# Fitting a minibinder to a Caulobacteraceae addiction module protein

A lone phenylalanine marks one end of the site on this target, an addiction module protein from Caulobacteraceae. A helical minibinder of 94 residues gathers side chains around that ring and reaches across the target's other helices. All structures and binding effects here are inferred by computation, not observed in experiments.

Target: MVDRAPHPDACLNDREFEALANGVLAPAALERLRAQVQGVLDDPSGGLSHDEVWSRLERRMKRAARAA

Starting binder: MSEESKKKLRRVSKRLVRNYKEGKDTLLDVAALFNGLVQSIAEREAGEVPSPVGEFLNDVVKSLNASKSKEEAVELVERYTEYAIMNMEVVFSN

In silico complex, binder last:
Amino acid sequence: MVDRAPHPDACLNDREFEALANGVLAPAALERLRAQVQGVLDDPSGGLSHDEVWSRLERRMKRAARAA
Amino acid sequence: MSEESKKKLRRVSKRLVRNYKEGKDTLLDVAALFNGLVQSIAEREAGEVPSPVGEFLNDVVKSLNASKSKEEAVELVERYTEYAIMNMEVVFSN
Repeated sequence: MVDRAPHPDACLNDREFEALANGVLAPAALERLRAQVQGVLDDPSGGLSHDEVWSRLERRMKRAARAA
Repeated sequence: MSEESKKKLRRVSKRLVRNYKEGKDTLLDVAALFNGLVQSIAEREAGEVPSPVGEFLNDVVKSLNASKSKEEAVELVERYTEYAIMNMEVVFSN
């Protein structure tokens, strides 16, 4: 294990990140991101409505504000 | 979040929307690229992806997947871009 990054397939290295920012991400890196997203979709919880996403965001913001 | 990161997030998001509208990228591609961008920014700003950011990104994926039209998906990406900026500023500032 030579990679000290927190999540081997969760983040882009600097070259990949700059490539994404400049308009072209390498196919291998895109494939890794697609796999990550597909894993989320394989979760049986189903799709979230727009309203449910907003509710979750609001709850998180309230919790963060109280902790501060 | 740094101004550089805000610029990158907005610039890339506009390109994702354009490419999706033009049929060059799929909705899965848009979700993947958006998540990768936000995760990469968060790790560079905070040294890791904070749990609230990860939960937000999972919700974004599910919401985009449930969108009923191309127009709705575009609107969601635009709104989630602003929420990513806001959410990371709140979480990272404390």

Mutations are always in the binder. Each design is built on, and compared with, the template, meaning the best design so far.

## Around target Phe17 and Leu20

Is Leu33→Phe/Ile41→Val/Ala66→Thr/Asn87→His a gain, a loss or neutral for binding? It is predicted to be neutral, so the template stays. In helix 2, Phe33 keeps leucine's contacts with target Leu20, Leu25 and Leu30, and Val41 still meets target Phe17. Thr66 reaches target Gly47, and His87 reaches target Leu57 and Arg60, but binder Arg15 loses a hydrogen bond to the target backbone. These changes may cancel.

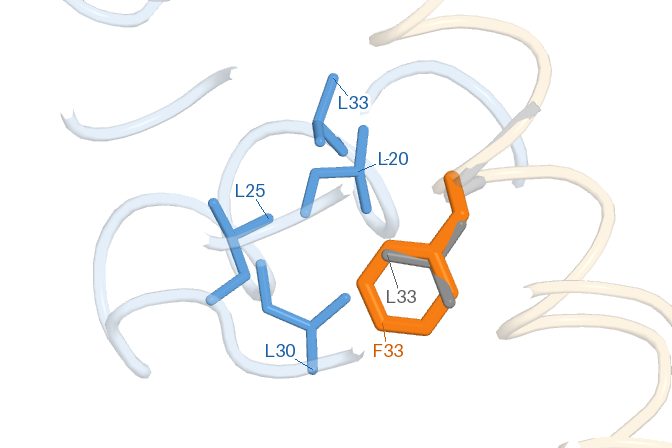
Leu33→Phe, with the old side chain gray, the new one orange, and target Leu20, Leu25, Leu30 and Leu33 blue. Each close-up shows one of several predicted models, with close polar atoms joined by dashes; some don't hold up in repeat predictions, and the text doesn't count them.

How does Lys7→Arg alter recognition of the target? Modelled recognition is about the same, and lysine stays. The mutation preserves the charge at a helix 1 position where neither side chain holds a lasting contact with the target.

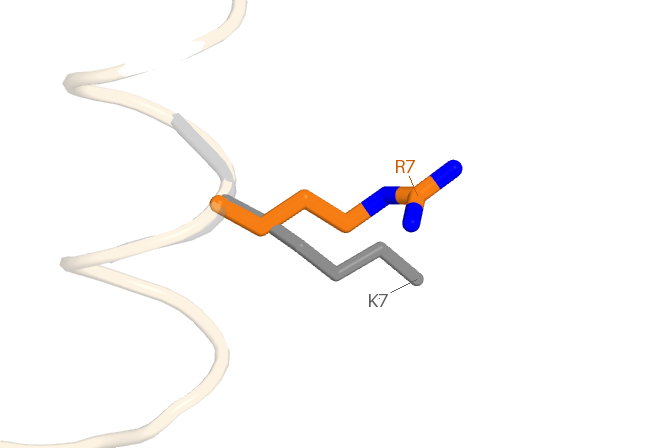
Lys7→Arg, with the old binder laid onto the new pose and no target residue near enough to draw.

## Along the target's C-terminal helix

If you tried Arg79→His, what would you anticipate for binding? Essentially no change is predicted, and the template stands. From helix 4, either side chain rests against target Trp54, so the flat imidazole seems an adequate substitute for arginine.

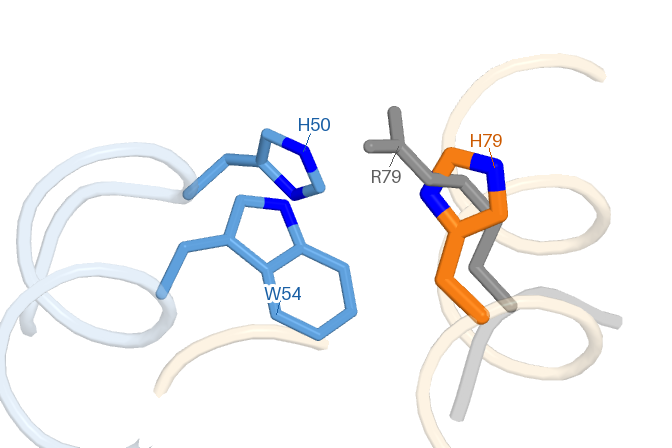
Arg79→His beside target His50 and Trp54.

Is Phe56→Met harmful or helpful to the complex? Neither, by prediction, so phenylalanine remains. Its ring in helix 3 lies against target Leu57, whereas methionine only grazes target Arg60. That ring contact appears dispensable here.

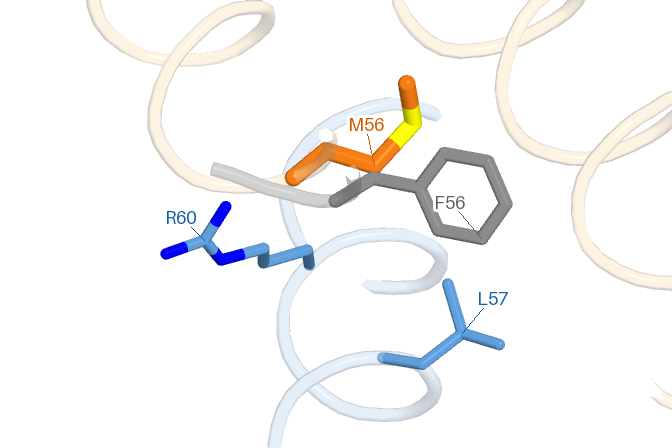
Phe56→Met near target Leu57 and Arg60.

Does Ala31→Ile/Asn94→Gln retain, exceed or fall short of the template's binding? It exceeds it in the prediction and becomes the template. Ile31 in helix 2 offers target Val37 more nonpolar surface than alanine does, and the terminal Gln94 reaches target Ala68, where asparagine has no regular partner. Binder Ser63 and Tyr83 also gain hydrogen bonds, to the target's Leu48 backbone and His50 respectively. Either mutation, or both, could be responsible.

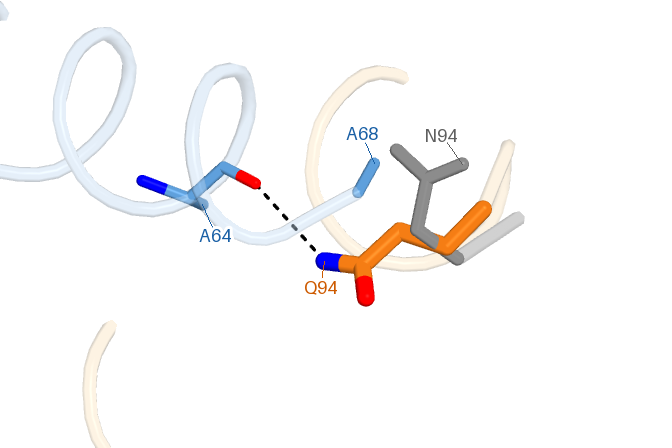
Asn94→Gln beside target Ala64 and Ala68.

How would binding shift if the binder took on Gly54→Ser? It is predicted to strengthen, and Ser54 joins the template. Neither residue makes a lasting target contact, so contacts do not explain the gain. Replacing a flexible glycine may steady helix 3.

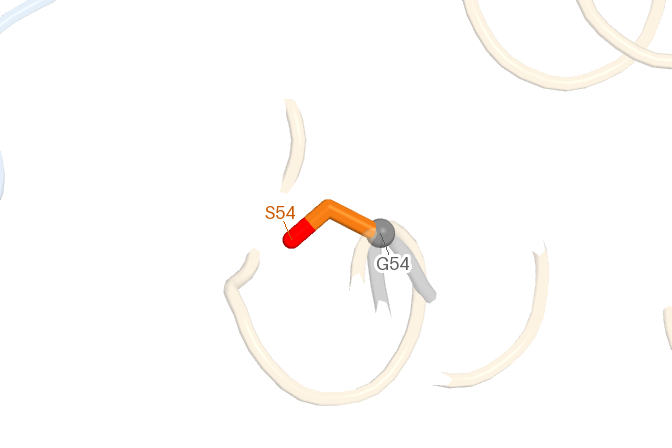
Gly54→Ser, with no target residue close enough to show.

Would you label Tyr83→His a gain, a loss or neutral? It is a large predicted loss, and tyrosine stays. Tyr83 in helix 4 hydrogen-bonds to target His50 and lies against it and target Trp54 and Leu57. Histidine keeps the latter contacts but loses His50, suggesting that tyrosine's reach and hydroxyl matter.

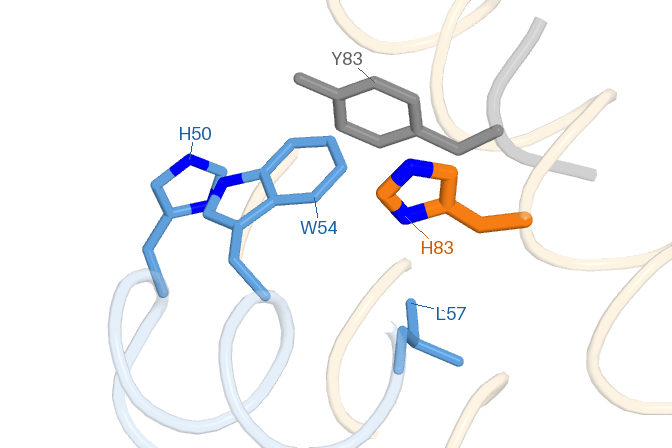
Tyr83→His among target His50, Trp54 and Leu57.

## The target's two ends and central helix

What does Gln39→Ala/Glu45→Asn do to recognition? Predicted recognition worsens sharply, and the design is dropped. In helix 2, Ala39 touches target Ala10 but cannot make glutamine's hydrogen bond to target Gln36. Position 45 has no stable target partner before or after. The missing bond is a plausible cause, though hydrogen bonds shift elsewhere too and neither mutation is tested alone.

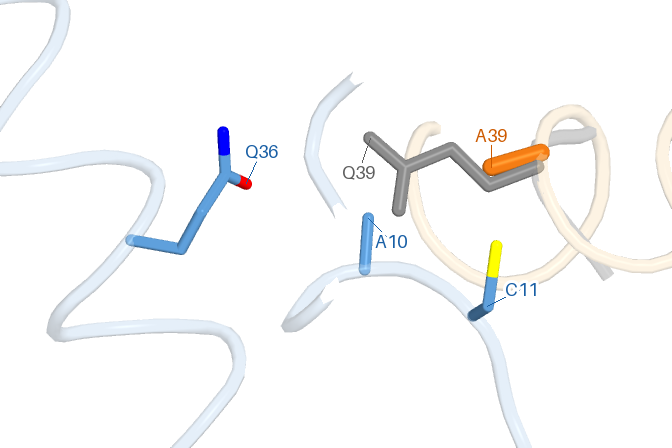
Gln39→Ala with target Ala10, Cys11 and Gln36.

What outcome would you anticipate from Leu37→Met/Gly47→Trp/Tyr80→Phe/Asn87→Lys? Computed binding declines steeply, so the template holds. Met37 adds a contact with target Phe17, while Trp47, in a binder loop, finds no lasting partner. Phe80 trades target His50 for Trp54, and Lys87 leaves target Leu57. Binder Asp59 also loses its salt bridge to target Arg60. This design cannot single out a cause.

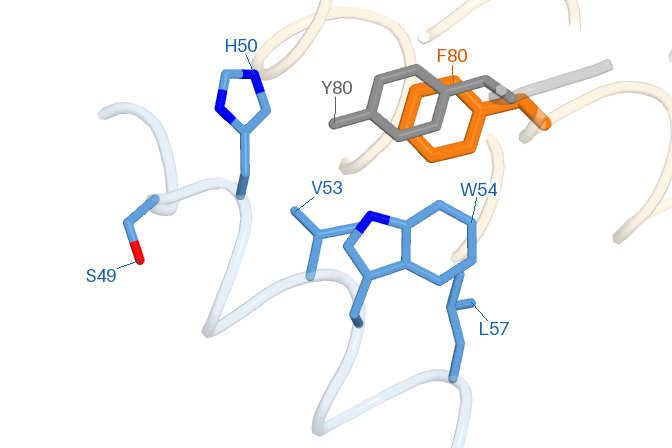
Tyr80→Phe near target His50, Val53, Trp54 and Leu57.

Does Gln94→Trp help or harm the complex? The prediction is harm, so glutamine stays. In the template it only brushes target Ala64 and Ala68, whereas tryptophan settles against Ala64. Closer contact does not explain a loss, but a large ring may be left too exposed at the chain's end.

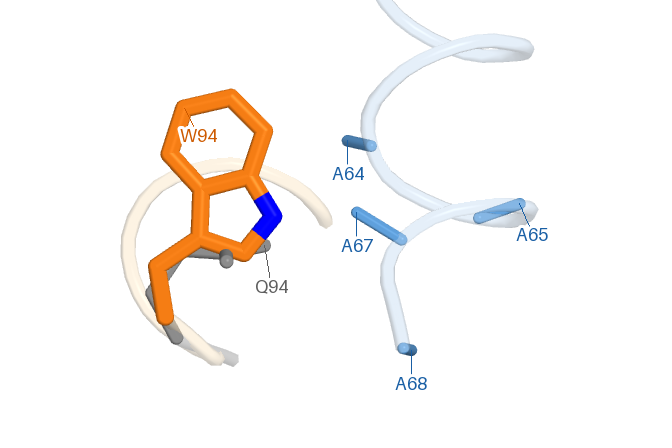
Gln94→Trp beside target Ala64, Ala65, Ala67 and Ala68.

Does Ala32→Gln/Arg44→Asn match, surpass or trail the template? It trails far behind in predicted binding and is discarded. Binder Arg44 in helix 2 forms a salt bridge with target Asp14, hydrogen-bonds to the target backbone at Leu12 and Asn13, and leans on target Phe17. Short, neutral asparagine loses all of this. Gln32 keeps target Arg34 but exchanges target Leu33 for Leu30 and Val37. Losing arginine seems the likelier cause, although added bulk at position 32 may contribute.

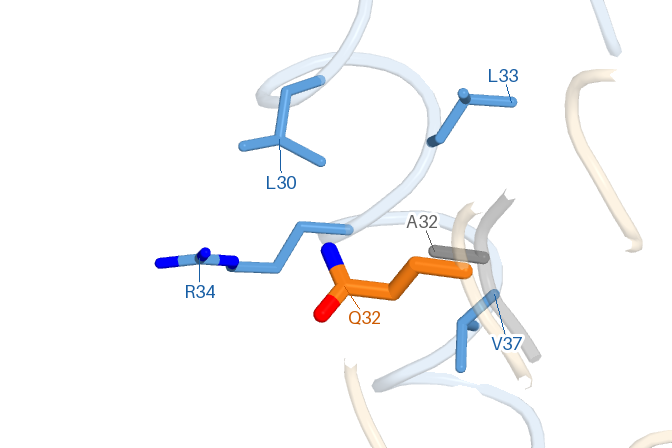
Ala32→Gln facing target Leu30, Leu33, Arg34 and Val37.

Which way, if any, would binding move with Gly47→Tyr? It is expected to weaken greatly, so glycine remains. Glycine has no regular target partner, and tyrosine merely skims target Pro6 and His7. Elsewhere, binder Leu33 and Phe56 lose target Leu20 and Val53 respectively. The loop may need glycine's backbone freedom, which would also fit the earlier design containing Trp47.

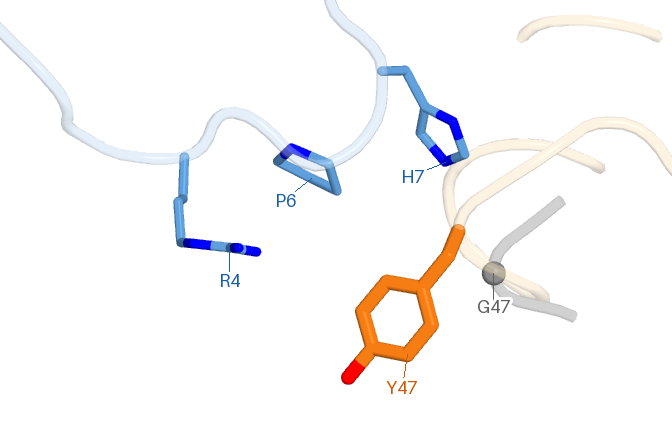
Gly47→Tyr near target Arg4, Pro6 and His7.

## Target His50 and the nonpolar patches

Does Val60→Ala/Leu76→Arg count as a gain, a loss or neutral? It is a predicted loss and is not kept. Ala60 in helix 3 gives up valine's faint contact with target Val53. In helix 4, Leu76 rests on target His50, which arginine only grazes. Poorer packing at either position could account for the result.

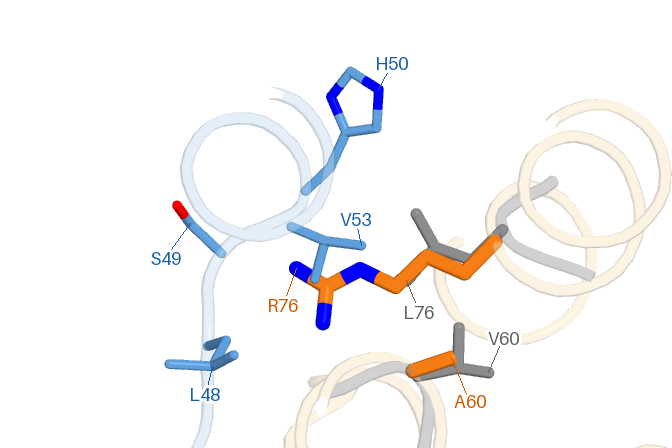
Leu76→Arg and Val60→Ala with target Leu48, Ser49, His50 and Val53.

How does recognition respond to Arg15→Asn/Leu37→Phe/Glu43→Asp/Val61→Leu? It worsens in the model, leaving the template unchanged. Asn15 loses arginine's hydrogen bond to the backbone of target Ala21. Leu61 keeps target Val37 and Val40 but loses Leu41. Phe37 adds target Phe17 and Ala21, and Asp43 still meets target Cys11. The added packing apparently fails to offset the losses.

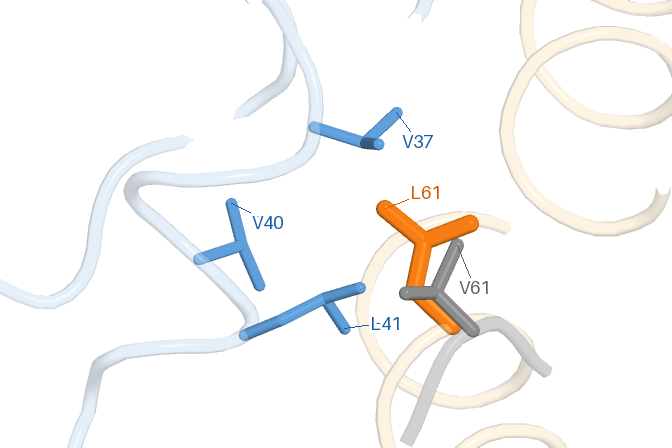
Val61→Leu against target Val37, Val40 and Leu41.

If you tried Leu33→Lys/Arg79→His/Asn87→Leu/Phe92→Leu, what would you expect? Predicted binding improves, and this becomes the template. Lys33 still contacts target Leu20 and Leu30, presumably through its hydrocarbon stem. His79 rests against target His50, replacing a hydrogen bond from arginine. Leu87 gives target Leu57 a nonpolar partner in place of an amide, and nearby binder Val90 gains target Ala64. Leu92, like phenylalanine, has no lasting target contact. Leu87 is an appealing explanation, since Arg79→His alone is neutral on an earlier template, but no design isolates it.

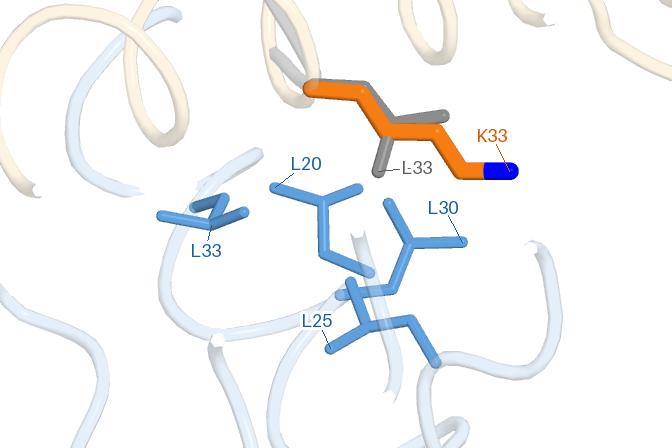
Leu33→Lys among target Leu20, Leu25, Leu30 and Leu33.

Is Phe56→Leu helpful or harmful? It is computed to be roughly neutral, and the template stays. Leucine keeps target Leu57 but loses target Val53. As with methionine, a nonpolar side chain without a ring seems sufficient.

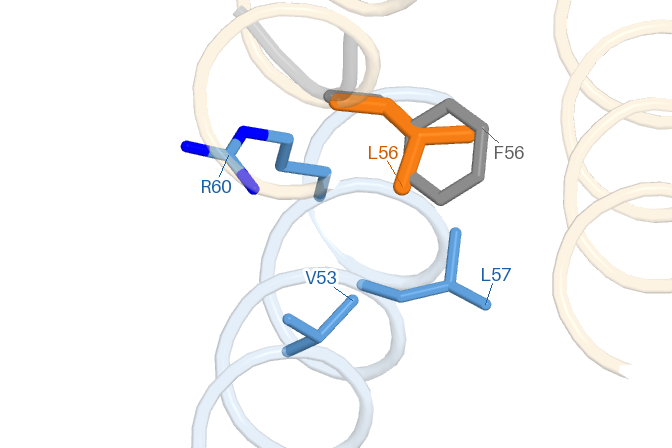
Phe56→Leu near target Val53, Leu57 and Arg60.

Does Ile31→Trp/Val91→Ile retain, exceed or fall short of the template's binding? It is predicted to fall far short and is set aside. Ile31 sits against target Val37, which the larger tryptophan hardly touches, while position 91 only skims target Ala64 with either residue. Binder Lys62 also loses its salt bridge to target Asp43 and gains contact with target Leu48. A poorly fitting indole is the likelier cause, though it is not tested alone.

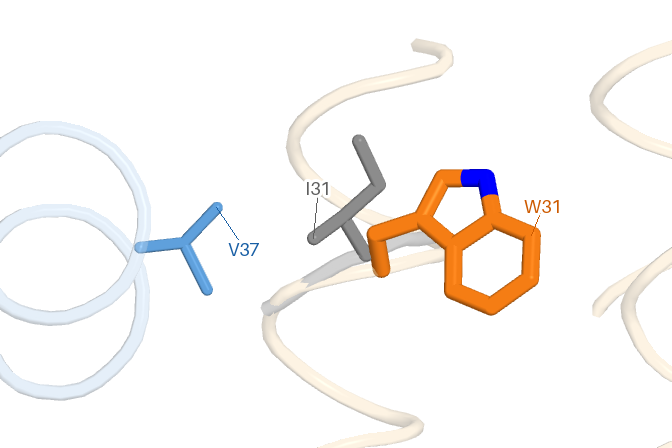
Ile31→Trp beside target Val37.

## The whole interface

The best design carries Ala31→Ile/Leu33→Lys/Gly54→Ser/Arg79→His/Asn87→Leu/Phe92→Leu/Asn94→Gln. Its predicted binding is far better than the starting binder's, and its interface is modelled with confidence.

Final binder: MSEESKKKLRRVSKRLVRNYKEGKDTLLDVIAKFNGLVQSIAEREAGEVPSPVSEFLNDVVKSLNASKSKEEAVELVEHYTEYAIMLMEVVLSQ

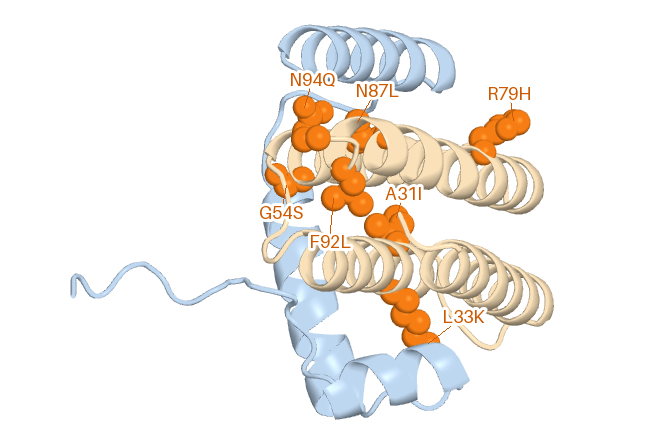
The final complex, with the target pale blue, the binder pale orange and side chains that differ from the start as orange spheres.

Around target Phe17, the predictions favor long, basic binder side chains: Arg44 for target Asp14 and the nearby backbone, Lys8 for target Glu18, and Arg15 for the backbone of target Ala21. Along the target's central helix, they favor medium-sized branched residues, binder Ile31 and Val61, against target Val37, with binder Ala32 and Gln39 left in place.

On the target's C-terminal helix, the clearest preference is for binder Tyr83, which combines aromatic packing with a hydrogen bond to target His50. Binder Leu76, Tyr80 and Leu87 extend that packing, while acidic Glu55 and Asp59 pair with target arginines. Binder position 56 accepts phenylalanine, methionine or leucine. Away from direct contacts, the predictions favor serine over glycine at binder position 54, and glycine in the loop at 47.

They disfavor histidine at binder position 83, bulky aromatics at 47 and 94, and probably tryptophan at 31. Shortening binder Arg15, Gln39 or Arg44, or putting a charge at 76, also looks costly, though that evidence comes only from combined mutations.